Q: The target is a PIN domain-containing protein with this sequence: MTTYIFDACALIIFLQQEEGFEKAVEILQNPNNIVLMHAVTVGEVYYDALKKSEKYAELVLSNMEELPIIVRWDIDKQLLEIIGKYKVKFKMSYADSYVLAMAEINNAMVVSTDHHEFDAVEKNTELQFFWLR

The starting design is an 85-residue minibinder: QKSILEFLIEKVRRKFRSIFEAIKKRRKGRPKDPIAEAIIKQKFFGAFMEFLKEVRKAGFSEEERKEALKEAMEMMKEFREELLQ

Here is the predicted structure of the unmutated complex.
């Protein structure tokens, strides 16, 4: 049983059937895998869809509700502290810090394509990454 | 069971074809635009997700799931590309 954290780019690739879609299907097809996202990361996907249109964003939300992905809505003290640690150490966006904090707390692999933001994290921490590209 | 899996594959094929025919009828002669293309991708994605959920439920092996999903992904790509080209 493996636990995965999708970042926003990973979910967008999956929703849009872009390069890396097949690897995302490999993760999601296995009922023994646990896939998590924080609501902040889901919000980035929704916001990106809104840039196209409200009609498109409604379809994306409807489809996201059907995904075998567990969404966490809470921020407890532990999560808050770890988010701050990543935000400061790597000078990354607050939203990306949620992805990394979720991965640390859940002993999970980060699913991403964002080498520009995360290669330094992979090199300098114990966090593990599953690259769609 | 393979007969159940074959039924599911045929079911999603019919859904993709239904989506294709409905869109092709409405889009005949219309110019392309990126928002319409994104909506089309989401409609096929919705049908694919229904298939994925069904394949995950039953006692299919990992190999059976992967093979069936590969076939469904190829079908979806073919239908989608024909509409968008």
């Amino acid at each position: 049983m493996t636990t995965y954290i999708f970042d926003a780019c990973a979910l967008i690739i999956f929703l849009q059937q872009e390069e890396g879609f097949e690897k995302a299907v490999e993760i999601l097809q296995n009922p023994n895998n646990i896939v998590l996202m924080h609501a902040v990361t889901v919000g980035e996907v929704y916001y990106d869809a809104l840039k196209k249109s409200e009609k498109y964003a409604e379809l994306v939300l409807s489809n996201m509700e059907e995904l075998p992905i567990i969404v966490r809505w809470d921020i407890d003290k532990q999560l808050l502290e770890i988010i701050g640690k990543y935000k400061v150490k790597f000078k990354m966006s607050y939203a990306d810090s949620y992805v990394l904090a979720m991965a640390e707390i859940n002993n999970a692999m980060v699913v991403s394509t964002d080498h520009h933001e995360f290669d330094a994290v992979e090199k300098n921490t114990e966090l593990q990454f599953f690259w769609l590209r | 069971q393979k007969s159940i899996l074959e039924f599911l594959i045929e079911k999603v094929r019919r859904k993709f074809r239904s989506i294709f025919e409905a869109i092709k009828k409405r889009r005949k002669g219309r110019p392309k635009d990126p928002i319409a293309e994104a909506i089309i991708k989401q409609k096929f994605f919705g049908a694919f997700m229904e298939f994925l959920k069904e394949v995950r439920k039953a006692g299919f092996s990992e190999e059976e799931r992967k093979e069936a999903l590969k076939e469904a992904m190829e079908m979806m790509k073919e239908f989608r590309e024909e509409l968008l080209q």

How does it sit on the target?

A: All structures and binding outcomes here come from a prediction model, not from measurement. The binder docks through helices 2 and 3. Its F45, F48, M49, L69, M73 and M76 cover a hydrophobic patch formed by target F14, L15, F21, V25 and L67. Binder Q42 hydrogen-bonds to target N63 and the L15 backbone, while lysines and arginines make polar contacts around the edge. Each mutant is compared with the parent, the best design so far.

Q: What does A38→L do in helix 2?

A: Predicted affinity rises, and this mutant becomes the parent. Alanine rests against target K52 and Y56. Leucine keeps both contacts and reaches target Q16, so the larger nonpolar side chain probably fills spare room. Binder R80 also settles against target Q17.

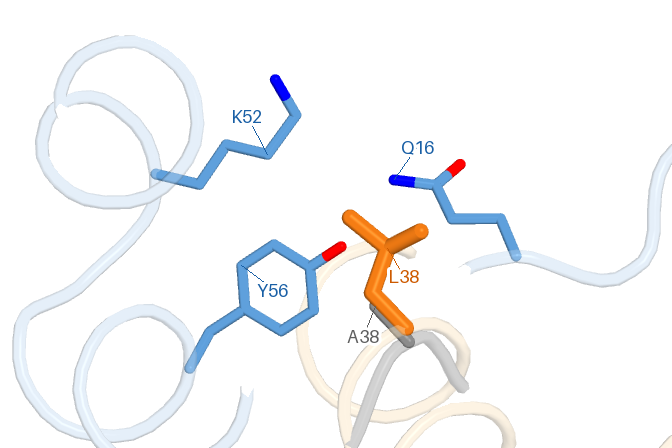
A38→L beside target Q16, K52 and Y56, with the old side chain gray, the new one orange and target residues blue. Only one of the repeated predictions is pictured each time, with dashes for its possible hydrogen bonds; some don't hold up in repeat predictions, and the text doesn't count them.

Q: What about Q42→Y + K66→M + M73→F?

A: It is far less likely to bind, by the model, which finds no reliable placement for it. Tyrosine replaces the hydrogen-bonding amide of binder Q42, methionine cannot form the salt bridge to target E26, and phenylalanine puts a rigid ring where methionine fits against target F21, E22 and V25. Any of these could be responsible.

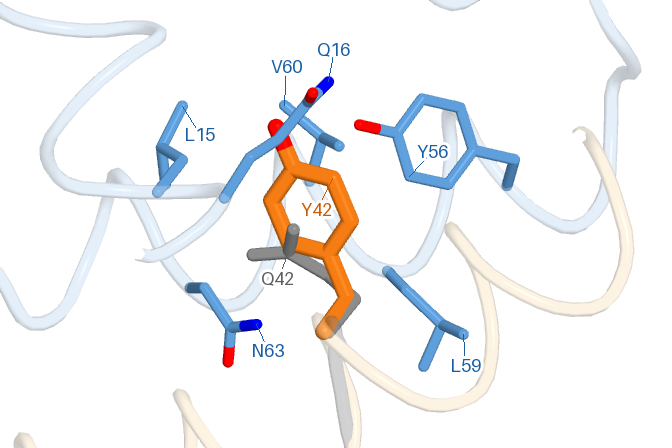
Q42→Y laid onto the parent's pose, near target L15, Y56, L59 and N63.

Q: And M49→E + K66→R + L69→Q?

A: Predicted affinity falls sharply, and the binder docks differently. Its residue 49 moves from target F14 and L67 to V25 and Q29. Residue 69 leaves that pair to hydrogen-bond with target Q17 and the F14 backbone, and residue 66 trades target E26 for Q16. Burying polar groups on a hydrophobic patch is costly, which may explain the rearrangement.

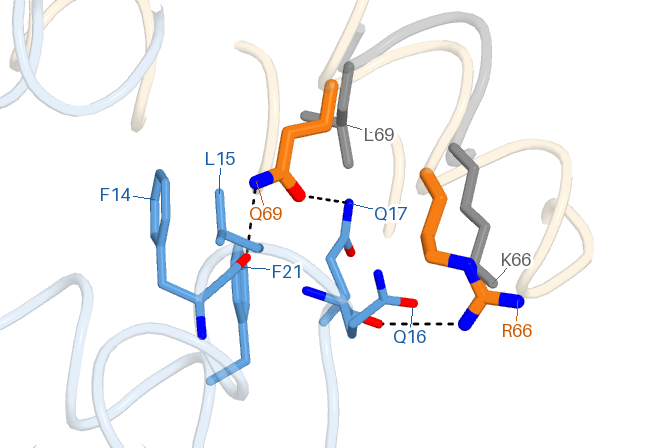
L69→Q and K66→R near target F14, Q16 and Q17, with the parent laid onto the new pose.

Q: How does L52→M fare in helix 2?

A: It is predicted to bind more weakly. Leucine touches target Q29, and methionine adds L28 and P68, but binder K53 stops resting against target E66. The contacts do not clearly explain the decline.

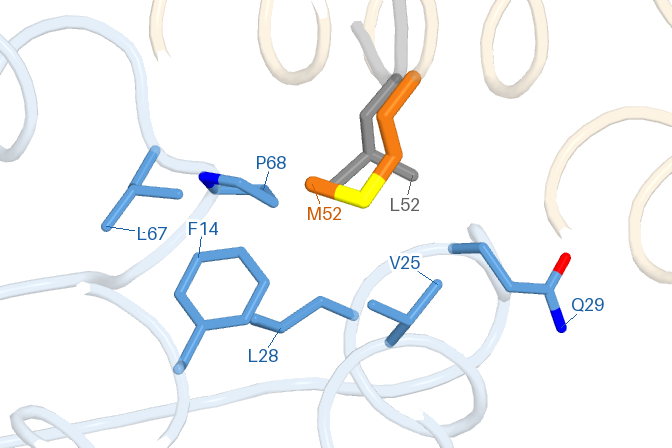
L52→M among target L28, Q29 and P68.

Q: What happens with F45→L + G46→A + K66→R?

A: This mutant is predicted to bind more tightly and becomes the parent. Binder L45 keeps target F14, L15 and F21 but gives up N63 and L67, while binder M49 picks up N63. Alanine at 46, like glycine, only grazes target N63, though it generally stabilizes a helix better. Binder R66 keeps the salt bridge to target E26 and also lies against it. The mutations come together, so none can take the credit alone.

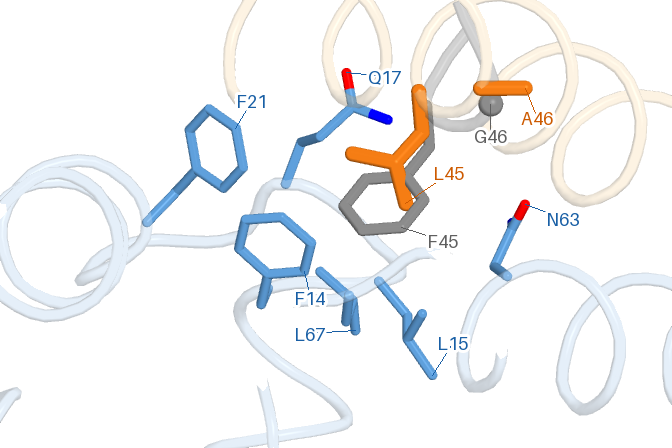
F45→L and G46→A near target F14, L15, F21 and N63.

Q: What about L45→K + E62→S + R80→Y?

A: It is computed to be highly unfavorable, with no dependable docked structure. Serine removes a negative charge near target E26, and tyrosine replaces an arginine that hydrogen-bonds to target Q17. The likeliest problem, though not isolated, is lysine's charge facing hydrophobic target F14, L15 and F21.

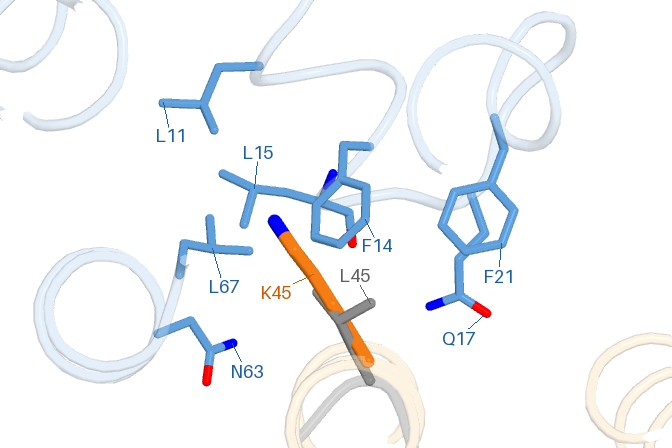
L45→K laid onto the parent's pose, facing target F14, L15 and F21.

Q: What does I35→V do in helix 2?

A: Predicted affinity is about unchanged, so the parent stays. Both side chains lean on target K52, suggesting that isoleucine's extra carbon adds little.

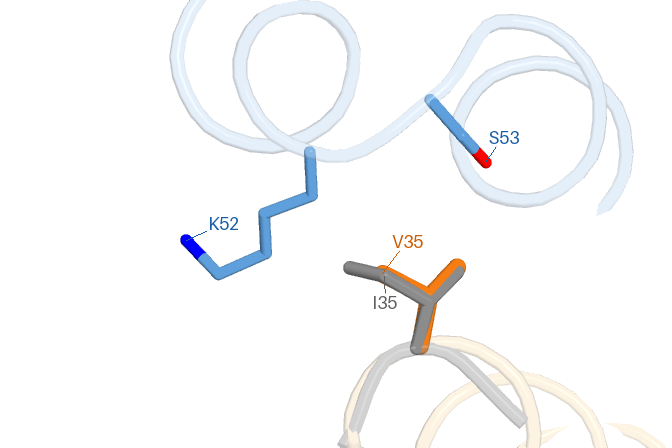
I35→V beside target K52 and S53.

Q: And A72→G in helix 3?

A: It roughly matches the parent in silico and is not kept. Neither residue makes lasting contact with the target. Binder L52 slips away from target Q29 at no evident cost.

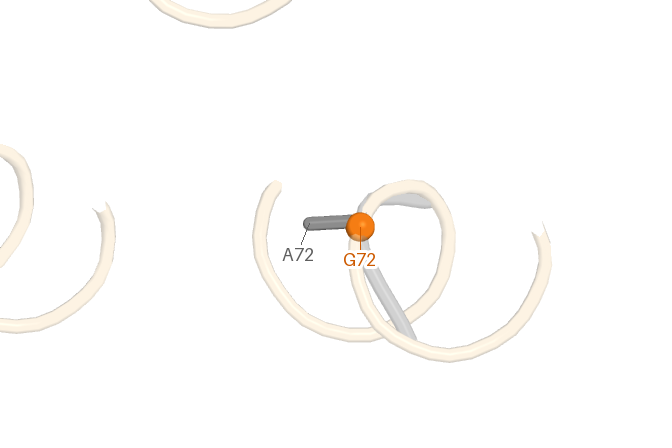
A72→G, with no target residue close enough to draw.

Q: How does L45→N + L69→Y + M76→L fare?

A: It is predicted to bind far more weakly. Binder N45 hydrogen-bonds to the target F14 backbone but loses leucine's nonpolar contact with F14, L15 and F21. Binder Y69 keeps target V25 and Q29 and adds a hydrogen bond to E26, while binder L76 retains target Q17 and F21. Binder R65 loses its bond to the target Q29 backbone. Uncovering the hydrophobic patch plausibly costs more than the new bonds repay, although all the mutations may contribute.

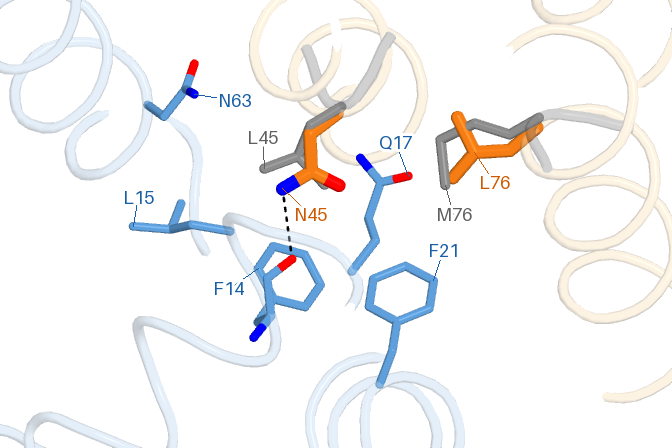
L45→N and M76→L near target F14, L15, Q17 and F21.

Q: What does E37→R do in helix 2?

A: It is computed to be roughly neutral, and the parent stays. Neither side chain steadily engages the target, which is probably why reversing the charge matters little.

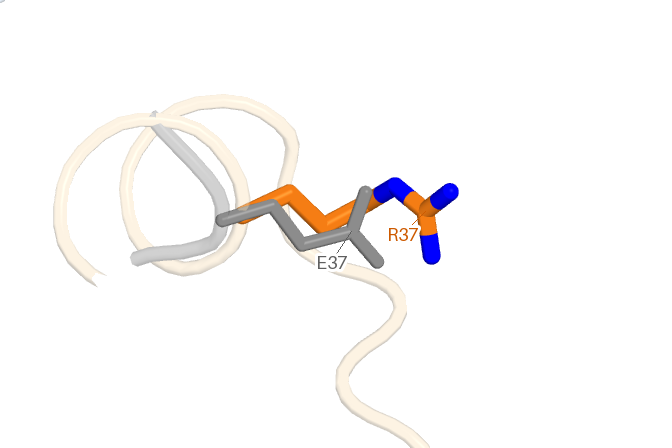
E37→R, with no target residue near enough to show.

Q: What about K41→S + A46→Q + R80→N?

A: Predicted affinity holds about level, so these are not carried forward. Binder S41 keeps a backbone hydrogen bond to target Q17 but loses lysine's contacts with Q16 and salt bridge to E18. Binder Q46 gains a hydrogen bond to target N63, N80 still bonds to target Q17, and I39 leaves target Y56. The gains and losses may cancel, or each may be small.

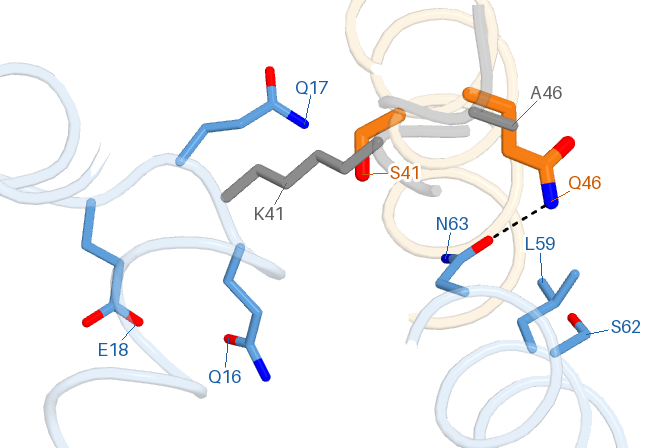
K41→S and A46→Q near target Q16, Q17, E18 and N63.

Q: And F20→H + L69→M + M73→A?

A: It is about as likely to bind as the parent, by the model, and is not kept. Binder position 20, in helix 1, has no stable target contact either way. Methionine at 69 covers target V25 and Q29 as leucine does. Alanine at 73 loses target E22 and V25 and only brushes F21, suggesting that bulk there is dispensable, at least in this combination.

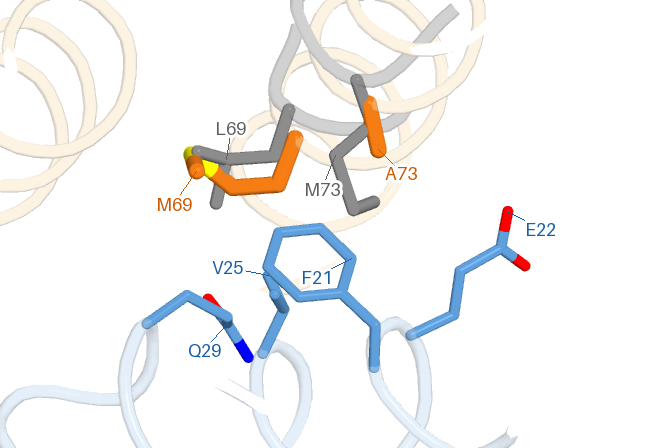
L69→M and M73→A opposite target F21, E22, V25 and Q29.

Q: What happens with R65→P in helix 3?

A: Predicted affinity hardly moves, and the parent stays. Arginine hydrogen-bonds to the side chain and backbone of target Q29 and lies against P31, whereas proline only skims Q29. Binder R66 also fits less closely against target E26, and L69 leaves target V25. These contacts appear not to be essential.

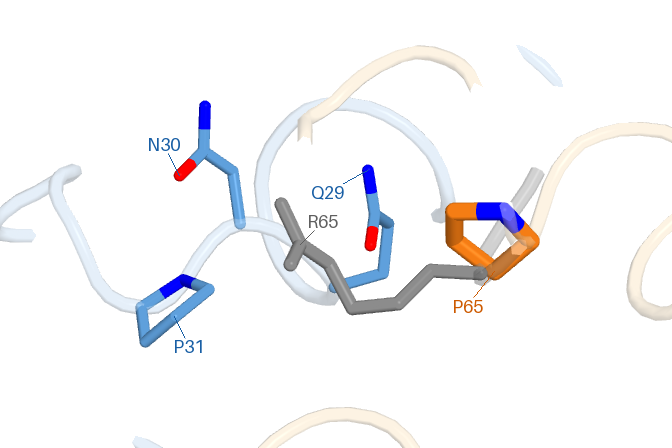
R65→P beside target Q29, N30 and P31.

Q: How about A46→R in helix 2?

A: It performs much like the parent in silico and is not adopted. Arginine hydrogen-bonds to target S62 and N63, where alanine scarcely reaches N63. Such bonds may gain little because they replace bonds to water.

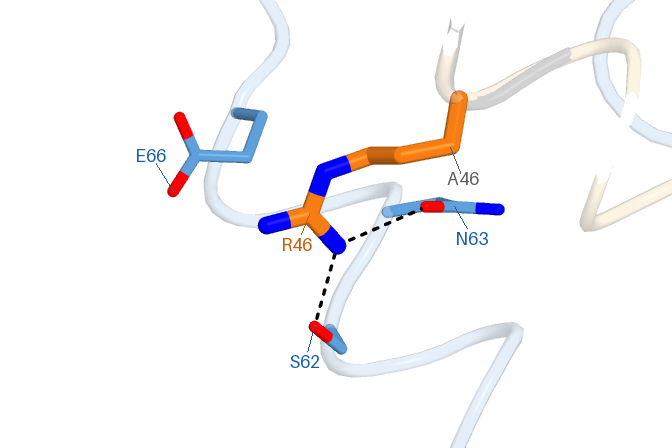
A46→R near target S62, N63 and E66.

Q: And I35→V + M49→I + F79→L?

A: The combination is computed to be about neutral, leaving the parent in place. Binder I49 keeps target F14, N63 and L67 and adds E66, so another hydrophobic side chain seems acceptable there. Binder V35 still meets target K52, and position 79 stays off the interface. Among nearby shifts, binder L52 trades target Q29 for P68.

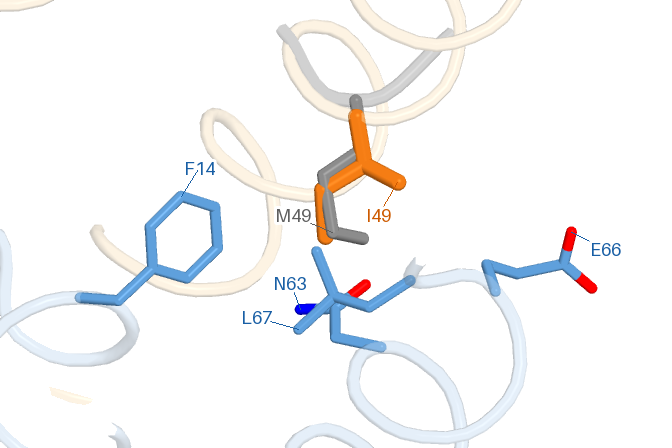
M49→I among target F14, N63, E66 and L67.

Q: What does R65→L do?

A: It underperforms the parent in silico. Leucine loses the hydrogen bonds to target Q29 and the contact with P31, but so does proline, without penalty. With leucine, the salt bridge from binder R66 to target E26 also disappears, which may account for the difference.

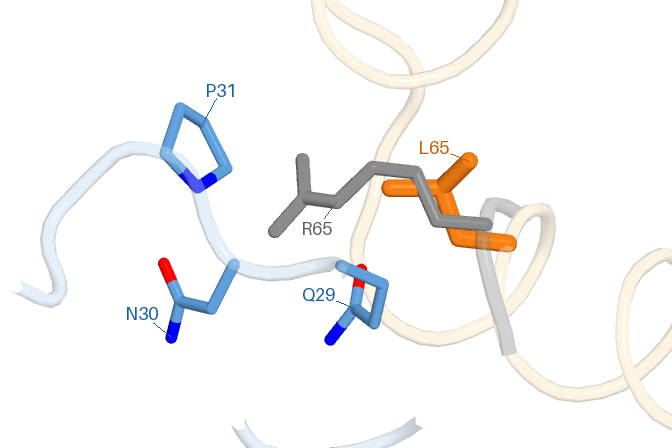
R65→L beside target Q29, N30 and P31.

Q: Which design comes out best overall?

A: The one carrying A38→L + F45→L + G46→A + K66→R. It has a confidently modelled interface and is predicted to bind far more tightly than the start.

Its sequence is: QKSILEFLIEKVRRKFRSIFEAIKKRRKGRPKDPIAELIIKQKFLAAFMEFLKEVRKAGFSEEERREALKEAMEMMKEFREELLQ

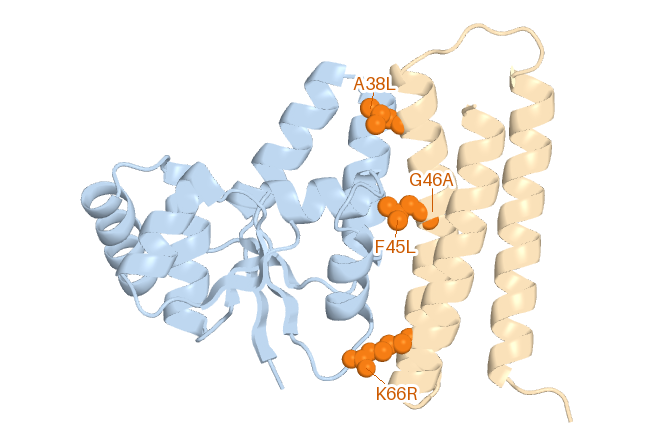
The final complex, with the target pale blue, the binder pale orange and side chains that differ from the start as orange spheres.

Q: What does this target want from a binder?

A: The predictions favor a nonpolar center over target F14, L15, F21, V25 and L67: leucine at binder position 45, methionine or isoleucine at 49, and leucine or methionine at 69. Binder F48 also covers this patch but is never varied. Around it, they favor leucine over alanine at 38 and over methionine at 52. The best design also keeps Q42 bonded to target L15 and N63, and R66 paired with target E26, though neither position is tested alone.

Extra hydrogen bonds from binder position 46 bring no clear predicted gain, and positions 35, 37 and 72 tolerate the changes tried. The predictions argue against leucine at 65 and against Q42→Y + K66→M + M73→F. Above all, they disfavor polar or charged side chains in the center: every mutant with lysine or asparagine at 45, or glutamate at 49 with glutamine at 69, fares far worse, although each carries other mutations too.